# Designing a minibinder against a BrnT family toxin

The target is a BrnT family toxin from Polymorphobacter, possibly just one domain of the protein.

Target sequence: MTNAAKHGIDFEEAQAIWSDQNRVETGGAFHGDEQRSRVIGQIAGKCWTAIITRRGERIRLISVRRARDDEARFYLG

The starting design is a helical minibinder of 81 residues: LVKYLLKIYKAMGGNAVAFLKFLLKVFKQAVKARDKNVIGDIVDVYEKVVKKGGLSSSDKSSIKKEFLSPLLEFYDEDDND

The two are predicted to dock like this:
Amino acid sequence: MTNAAKHGIDFEEAQAIWSDQNRVETGGAFHGDEQRSRVIGQIAGKCWTAIITRRGERIRLISVRRARDDEARFYLG
Amino acid sequence: LVKYLLKIYKAMGGNAVAFLKFLLKVFKQAVKARDKNVIGDIVDVYEKVVKKGGLSSSDKSSIKKEFLSPLLEFYDEDDND
Repeated sequence: MTNAAKHGIDFEEAQAIWSDQNRVETGGAFHGDEQRSRVIGQIAGKCWTAIITRRGERIRLISVRRARDDEARFYLG
Repeated sequence: LVKYLLKIYKAMGGNAVAFLKFLLKVFKQAVKARDKNVIGDIVDVYEKVVKKGGLSSSDKSSIKKEFLSPLLEFYDEDDND
């Protein structure tokens, strides 16, 4: 099942999350030189939560889903 | 629960930074316990305190990240549809 089929957004559309200047990224655990992180931000007025890996400057999306209500409320507050 | 938390806020002199740091400790326990009712009440209190003002942009940004970090990390294990 693709991310779009599962969550209603494909990874190309999800790239817009980096245009949100108010986005919040939280760091995660490192596995070697990769860090698994979470990003919450807005795309077209909707809040999304992305799981990414970061290796240096390279970012790879793992999944993107609608932000949960409590996640969105903290982000927006 | 909301009433009691707001009483504590008032007892702390309405010091938003100090109160929100206390609230964060309670929040982390509620997230660990997956207690959605307590989590919801804490979000309600957080919004009321932030809305009253008295937080610098820097403090607001930092505190927002502190609440989101434990929430996002725990929900990461729950990659639900």

The site combines the target's final helix, including D70, E71, R73, F74 and Y75, with neighbouring strands that carry V24, R36, R38 and I40. All structures and effects on binding here are computed, not measured. Each variant is compared with the reference, the best design up to that point, and every mutation is in the binder.

## 1. Four positions along helix 4

Problem: What happens when the starting design receives K65M, F67I, D76L and N80Y?

Solution: The modelled interface deteriorates sharply, and no reliable pose emerges. In the reference, binder K65 hydrogen-bonds to the backbone of target E25, binder F67 rests against target F74, and binder D76 forms salt bridges with target R36 and R38. Binder N80 has no lasting contact. Removing polar links while reshaping a hydrophobic contact may be too much, but no single mutation can be blamed.

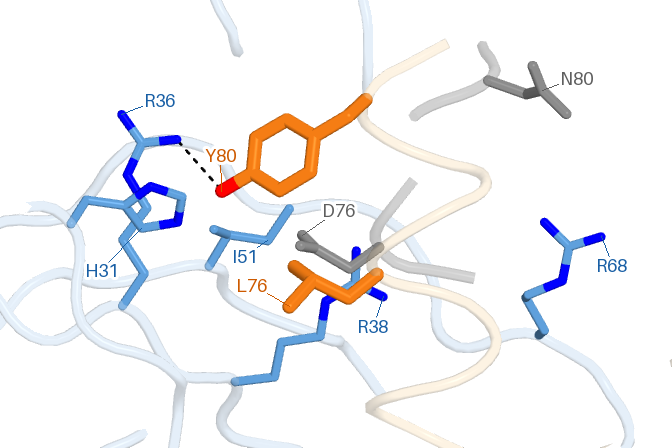
D76L and N80Y near target R36, R38 and R68, with old side chains gray, new ones orange and target residues blue. Throughout, dashed lines are the polar contacts of just the one model drawn; a bond that most other predictions lack is treated as absent in the text.

## 2. Positions 39 and 68

Problem: How does the design respond to I39P with L68V?

Solution: There is a large deterioration in the modelled interface, leaving the pose uncertain. Binder L68 normally nestles among target V24, E71, F74 and Y75, and the shorter valine may not reach them all. Binder I39 only grazes target D70, but proline could distort helix 3.

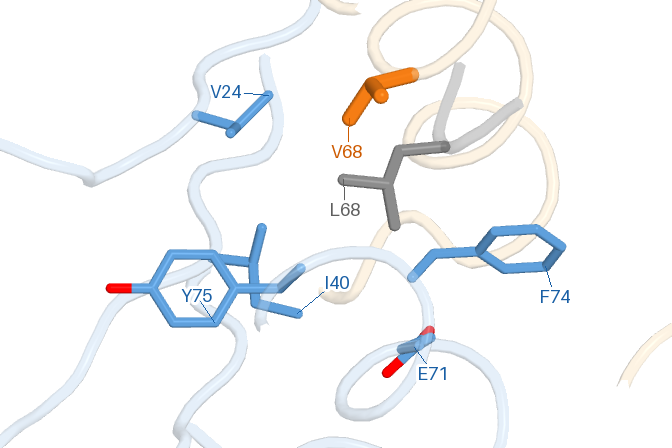
L68V laid onto the reference pose, with target V24, I40, F74 and Y75.

## 3. Positions 76 and 79

Problem: What follows from D76Q and D79S?

Solution: The modelled interface is essentially unchanged, and the starting design remains the reference. Binder Q76 gives up the salt bridges to target R36 and R38 but still lies against R38. Binder position 79 has no consistent contact before or after. A neutral, polar residue thus seems acceptable at 76.

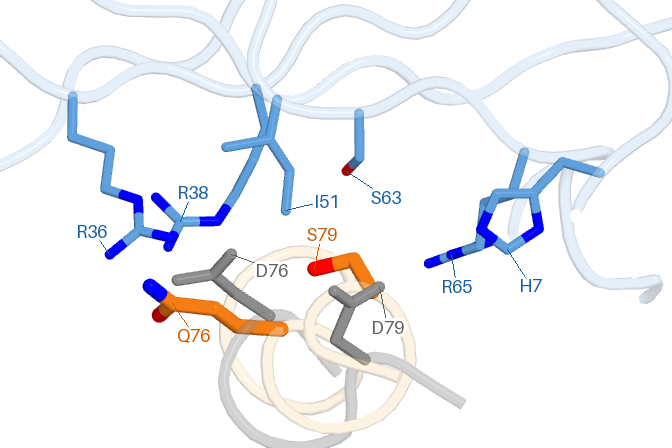
D76Q and D79S, with target R36, R38 and R65.

## 4. Positions 27 and 60

Problem: How does a variant with F27H and K60R fare?

Solution: The modelled interface improves, and this variant becomes the reference. In helix 2, binder H27 keeps the phenylalanine's contact with target F74. In helix 4, binder K60 only brushed target G77, whereas R60 hydrogen-bonds to its backbone. Binder K64 also gains a hydrogen bond there, and binder D76 a salt bridge to target R65. Arginine's reach may help secure the end of the target chain, although neither mutation is tested alone.

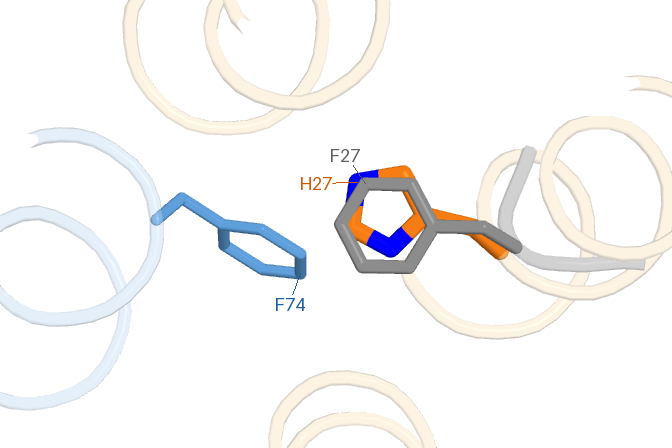
F27H beside target F74.

## 5. Positions 68 and 71

Problem: What do L68Y and L71Q do?

Solution: They make the modelled interface deteriorate badly, with no dependable pose. Both binder leucines touch target F74 in the reference, with L68 also reaching target V24, I40, E71 and Y75, and L71 reaching target D70. Tyrosine may crowd the first site, while glutamine weakens the hydrophobic cover at the second.

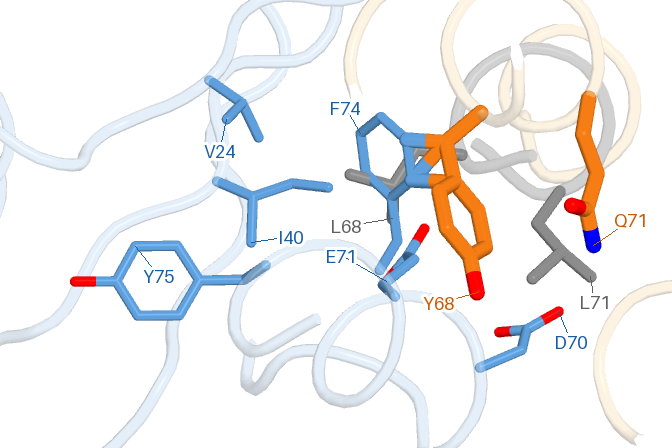
L68Y and L71Q among target V24, I40, D70, F74 and Y75.

## 6. Positions 43 and 47

Problem: What is the effect of V43I and E47Y in helix 3?

Solution: A steep deterioration of the modelled interface follows, and the binder cannot be placed with confidence. Binder V43 sits against target R73 and F74, and binder E47 forms a salt bridge with that arginine. Both replacements are larger, so crowding is a plausible cause.

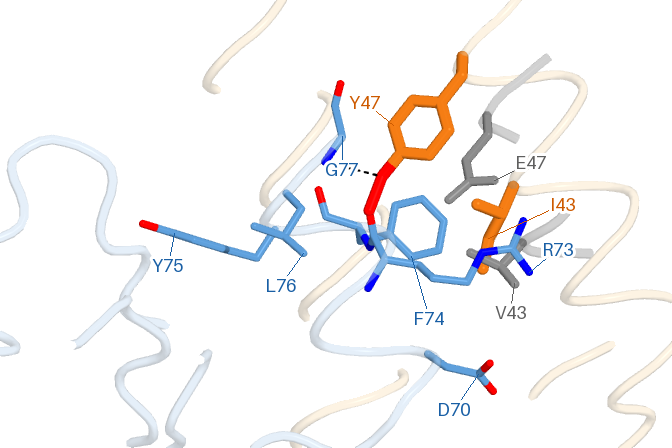
V43I and E47Y near target D70, R73 and F74.

## 7. Positions 47 and 71

Problem: What comes of pairing E47W with L71H?

Solution: The modelled interface deteriorates greatly, and the pose is unresolved. Tryptophan replaces the salt-bridge partner of target R73 with a bulky ring. Histidine puts a polar ring where binder L71 meets target D70 and F74. Either could spoil the fit against the target helix.

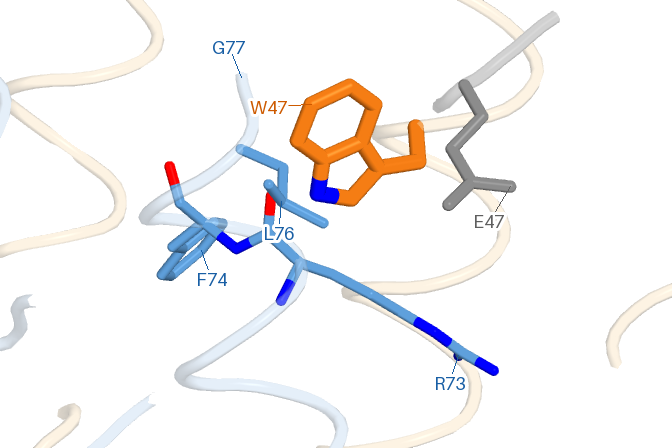
E47W near target R73, F74 and L76.

## 8. Positions 46 and 64

Problem: Where do Y46V and K64Y leave the design?

Solution: Its modelled interface deteriorates severely, with no trustworthy pose. Binder Y46 lies against target F74 and G77, a span valine probably cannot cover. Binder K64 hydrogen-bonds to the backbone of target Y75 and G77, which a rigid, uncharged tyrosine is unlikely to reproduce.

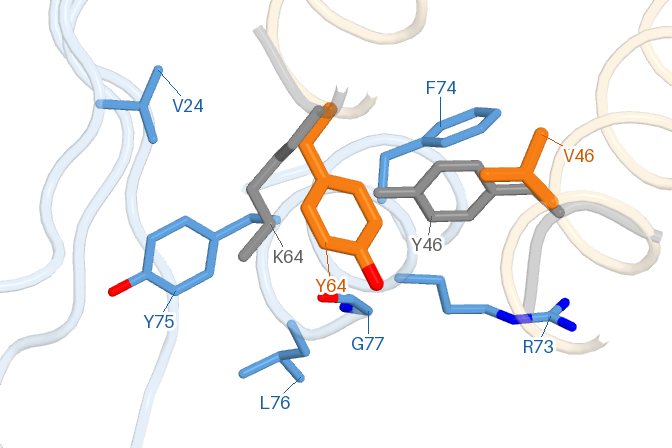
Y46V and K64Y laid onto the reference pose, with target F74, Y75 and G77.

## 9. Positions 71 and 72

Problem: What happens with L71M and L72S?

Solution: The deterioration in the modelled interface is large, and the binder's placement is in doubt. Binder L72 fills space beside target R38, T49 and E71, which a small serine would probably leave open. Methionine stays hydrophobic beside target F74 but lacks leucine's branched shape, so it may contribute too.

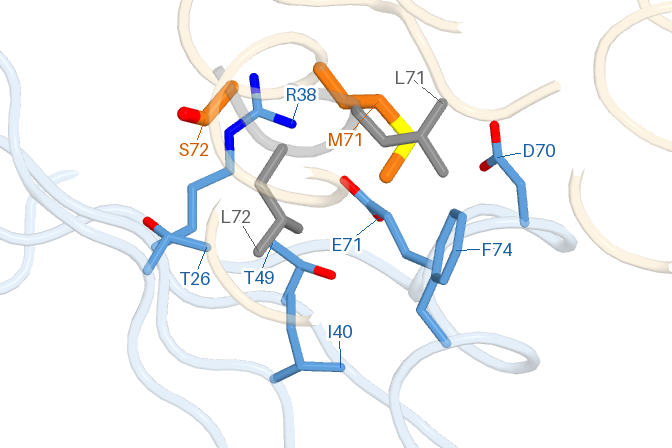
L71M and L72S, with target R38, T49, E71 and F74.

## 10. Positions 46 and 71

Problem: How do Y46W and L71R affect the complex?

Solution: The modelled interface deteriorates heavily and yields no convincing pose. Both original binder residues border target F74. Arginine might seem suited to nearby target D70, but it would bring a charge against the phenyl ring, while tryptophan may not fit the tyrosine's space.

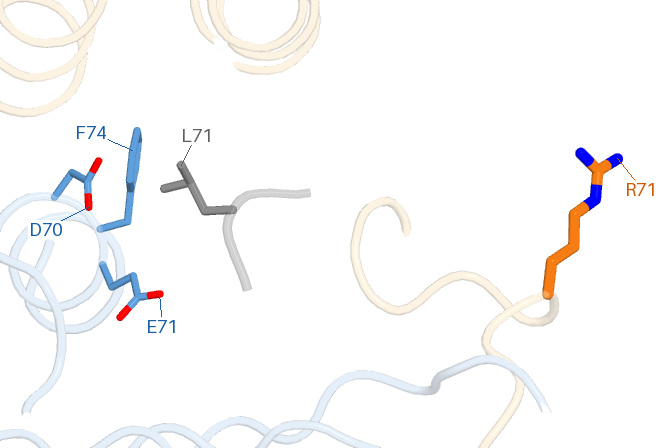
L71R laid onto the reference pose, with target D70, E71 and F74.

## 11. Positions 72 and 76

Problem: What results from L72M and D76E?

Solution: The modelled interface improves, and both mutations pass into a new reference. Binder M72 keeps the contacts with target R38 and E71 and trades target T49 for V39 and I40. Binder E76 forms salt bridges with target R36 and R38, where the aspartate paired with R38 and R65, and still touches target I51. Binder E73 now meets target R38 too. Longer, flexible side chains of the same chemistry may reach these strands better, though the credit cannot be divided.

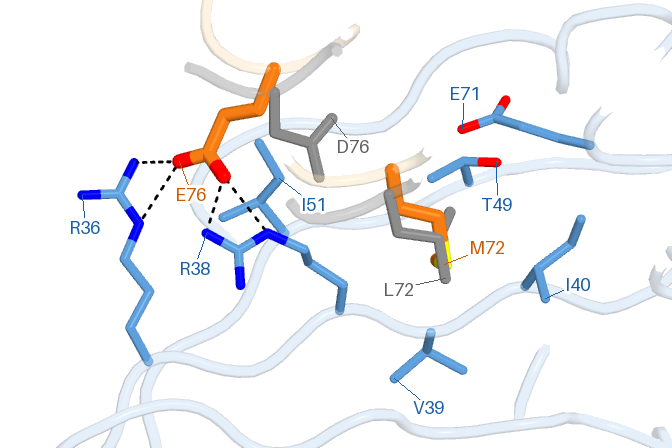
L72M and D76E, with target R36, R38, V39, I40 and I51.

## 12. Positions 43, 44, 47 and 78

Problem: What do V43A, D44H, E47Q and D78E do together?

Solution: They improve the modelled interface, and all four are carried forward in the new reference. Binder A43 retains target R73 and F74 and adds D70. Binder H44 and Q47 both lie against target R73, with hydrogen bonds in place of the former salt bridges. Binder position 78 still only skims target R68.

Binder I42 also gains contact with target F74, and binder V50 with target G77. This suggests that the small alanine lets helix 3 settle closer, though no variant isolates it. Target R73 apparently does not need an acidic partner.

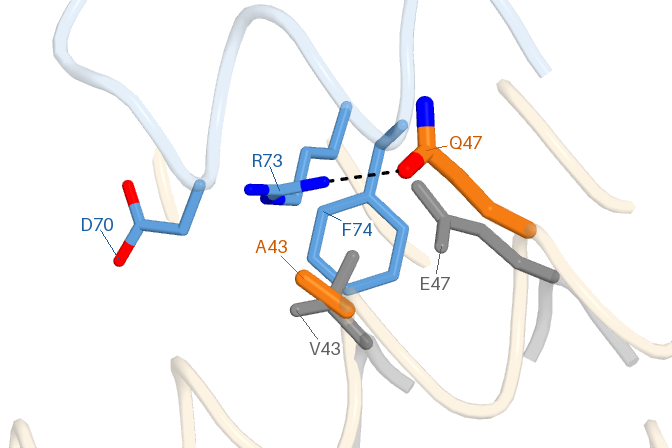
V43A and E47Q against target D70, R73 and F74.

## 13. Positions 43 and 46

Problem: How does the design respond to A43S and Y46Q?

Solution: Its modelled interface deteriorates markedly, and no firm pose is found. Binder A43 and Y46 both touch target F74 in the reference. Serine adds a hydroxyl in tight quarters and glutamine removes an aromatic ring, probably leaving poorer surroundings for that phenylalanine.

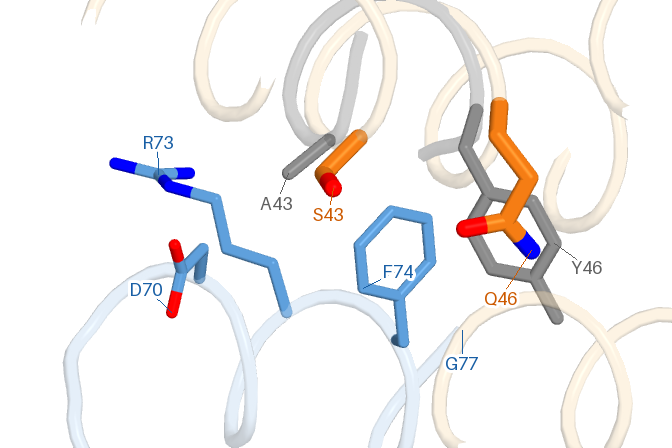
A43S and Y46Q laid onto the reference pose, with target R73, F74 and G77.

## 14. Positions 67, 68, 73 and 76

Problem: What follows from F67Y, L68I, E73D and E76R?

Solution: The modelled interface deteriorates drastically, with the pose left uncertain. Binder F67 and L68 help enclose target F74, where an extra hydroxyl or different branching may fit poorly. Binder E73 and E76 both meet target R38; the first is shortened and the second reverses its charge. Repulsion is plausible, but the causes cannot be separated.

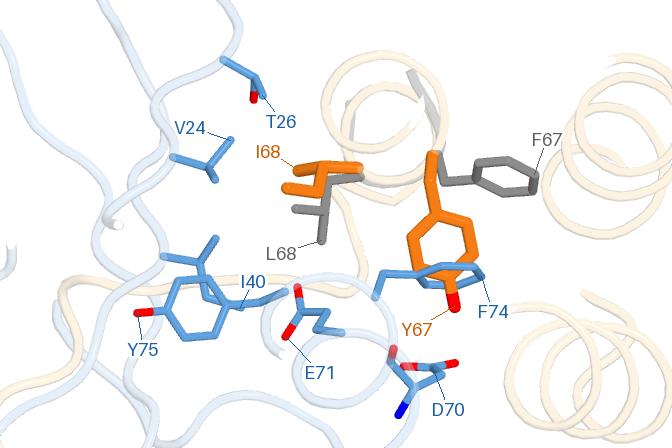
F67Y and L68I laid onto the reference pose, with target V24, I40, F74 and Y75.

## 15. Positions 71 and 73

Problem: How does a variant with L71I and E73R fare?

Solution: A major deterioration of the modelled interface leaves no reliable pose. Isoleucine changes the shape of binder L71, which touches target D70, E71 and F74, and the new arginine may be repelled by target R38. Every replacement of binder L71 so far accompanies a large loss, suggesting a close fit, although each comes with another mutation.

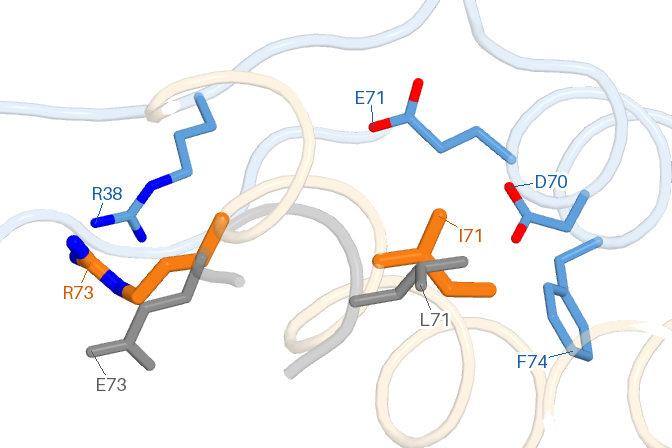
L71I and E73R laid onto the reference pose, with target R38, D70, E71 and F74.

## 16. Positions 39, 42, 64 and 76

Problem: What is the effect of I39V, I42E, K64E and E76K?

Solution: The modelled interface deteriorates sharply, and the binder has no assured placement. Valine shortens binder I39 beside target D70, and glutamate at binder position 42 puts a charge against target F74. Binder E64 cannot donate the lysine's hydrogen bonds to the target backbone, while binder K76 would face target R36 and R38. Any of these could contribute.

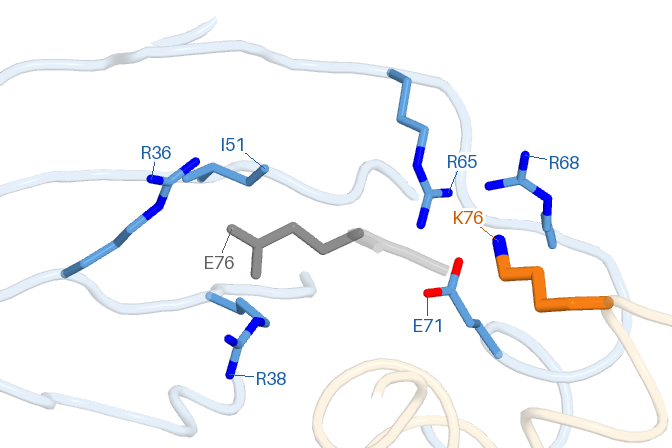
E76K laid onto the reference pose, with target R36, R38 and R65.

## 17. Positions 60 and 76

Problem: What comes of R60I with E76R?

Solution: The modelled interface deteriorates greatly, though here the new contacts can be read. Binder I60 has no stable contact, and both positions 60 and 64 lose their hydrogen bonds to target G77. Binder R76 still touches target R38 but loses the salt bridges to it and to R36. Binder L68 slips off target I40, and binder M72 moves from target V39 to T26.

New links, from binder Y46 to the backbone of target F74 and from binder D79 to target R38, evidently do not compensate. Since glutamine is tolerated at binder position 76, any harm from arginine there probably reflects its charge or bulk more than the missing salt bridges.

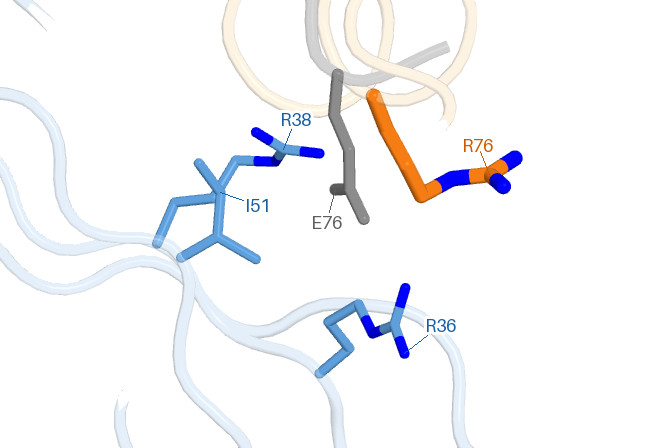
E76R beside target R36, R38 and I51.

## What this target wants from a binder

The best design is variant 12, which carries F27H, V43A, D44H, E47Q, K60R, L72M, D76E and D78E. Its modelled interface is greatly improved over the start, and its pose is predicted with confidence.

Final sequence: LVKYLLKIYKAMGGNAVAFLKFLLKVHKQAVKARDKNVIGDIAHVYQKVVKKGGLSSSDRSSIKKEFLSPLMEFYEEEDND

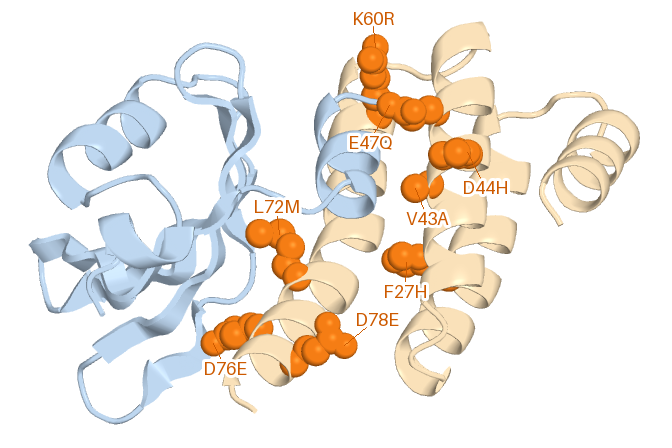
The final complex, with the target pale blue, the binder pale orange and side chains that differ from the start as orange spheres.

The predictions favor a snug, largely hydrophobic enclosure for target F74, built from binder I42, Y46, F67, L68 and L71, with a small alanine at 43 and room for histidine at 27. Beside it, they favor hydrogen-bonding side chains at binder positions 44 and 47 for target R73, and long, basic ones at 60 and 64 for the target's terminal backbone.

Against the strands, the favored binder residues are a flexible methionine at 72, reaching target V39 and I40, and glutamate at 76, facing target R36 and R38. Binder Y75, never varied, adds a hydrogen bond to target D70.

The predictions argue against reshaping binder L68 or L71, replacing Y46, placing large rings at 47, shrinking 72, or introducing positive charge at 73 or 76. Because every variant combines mutations, these preferences are inferred from patterns rather than established position by position.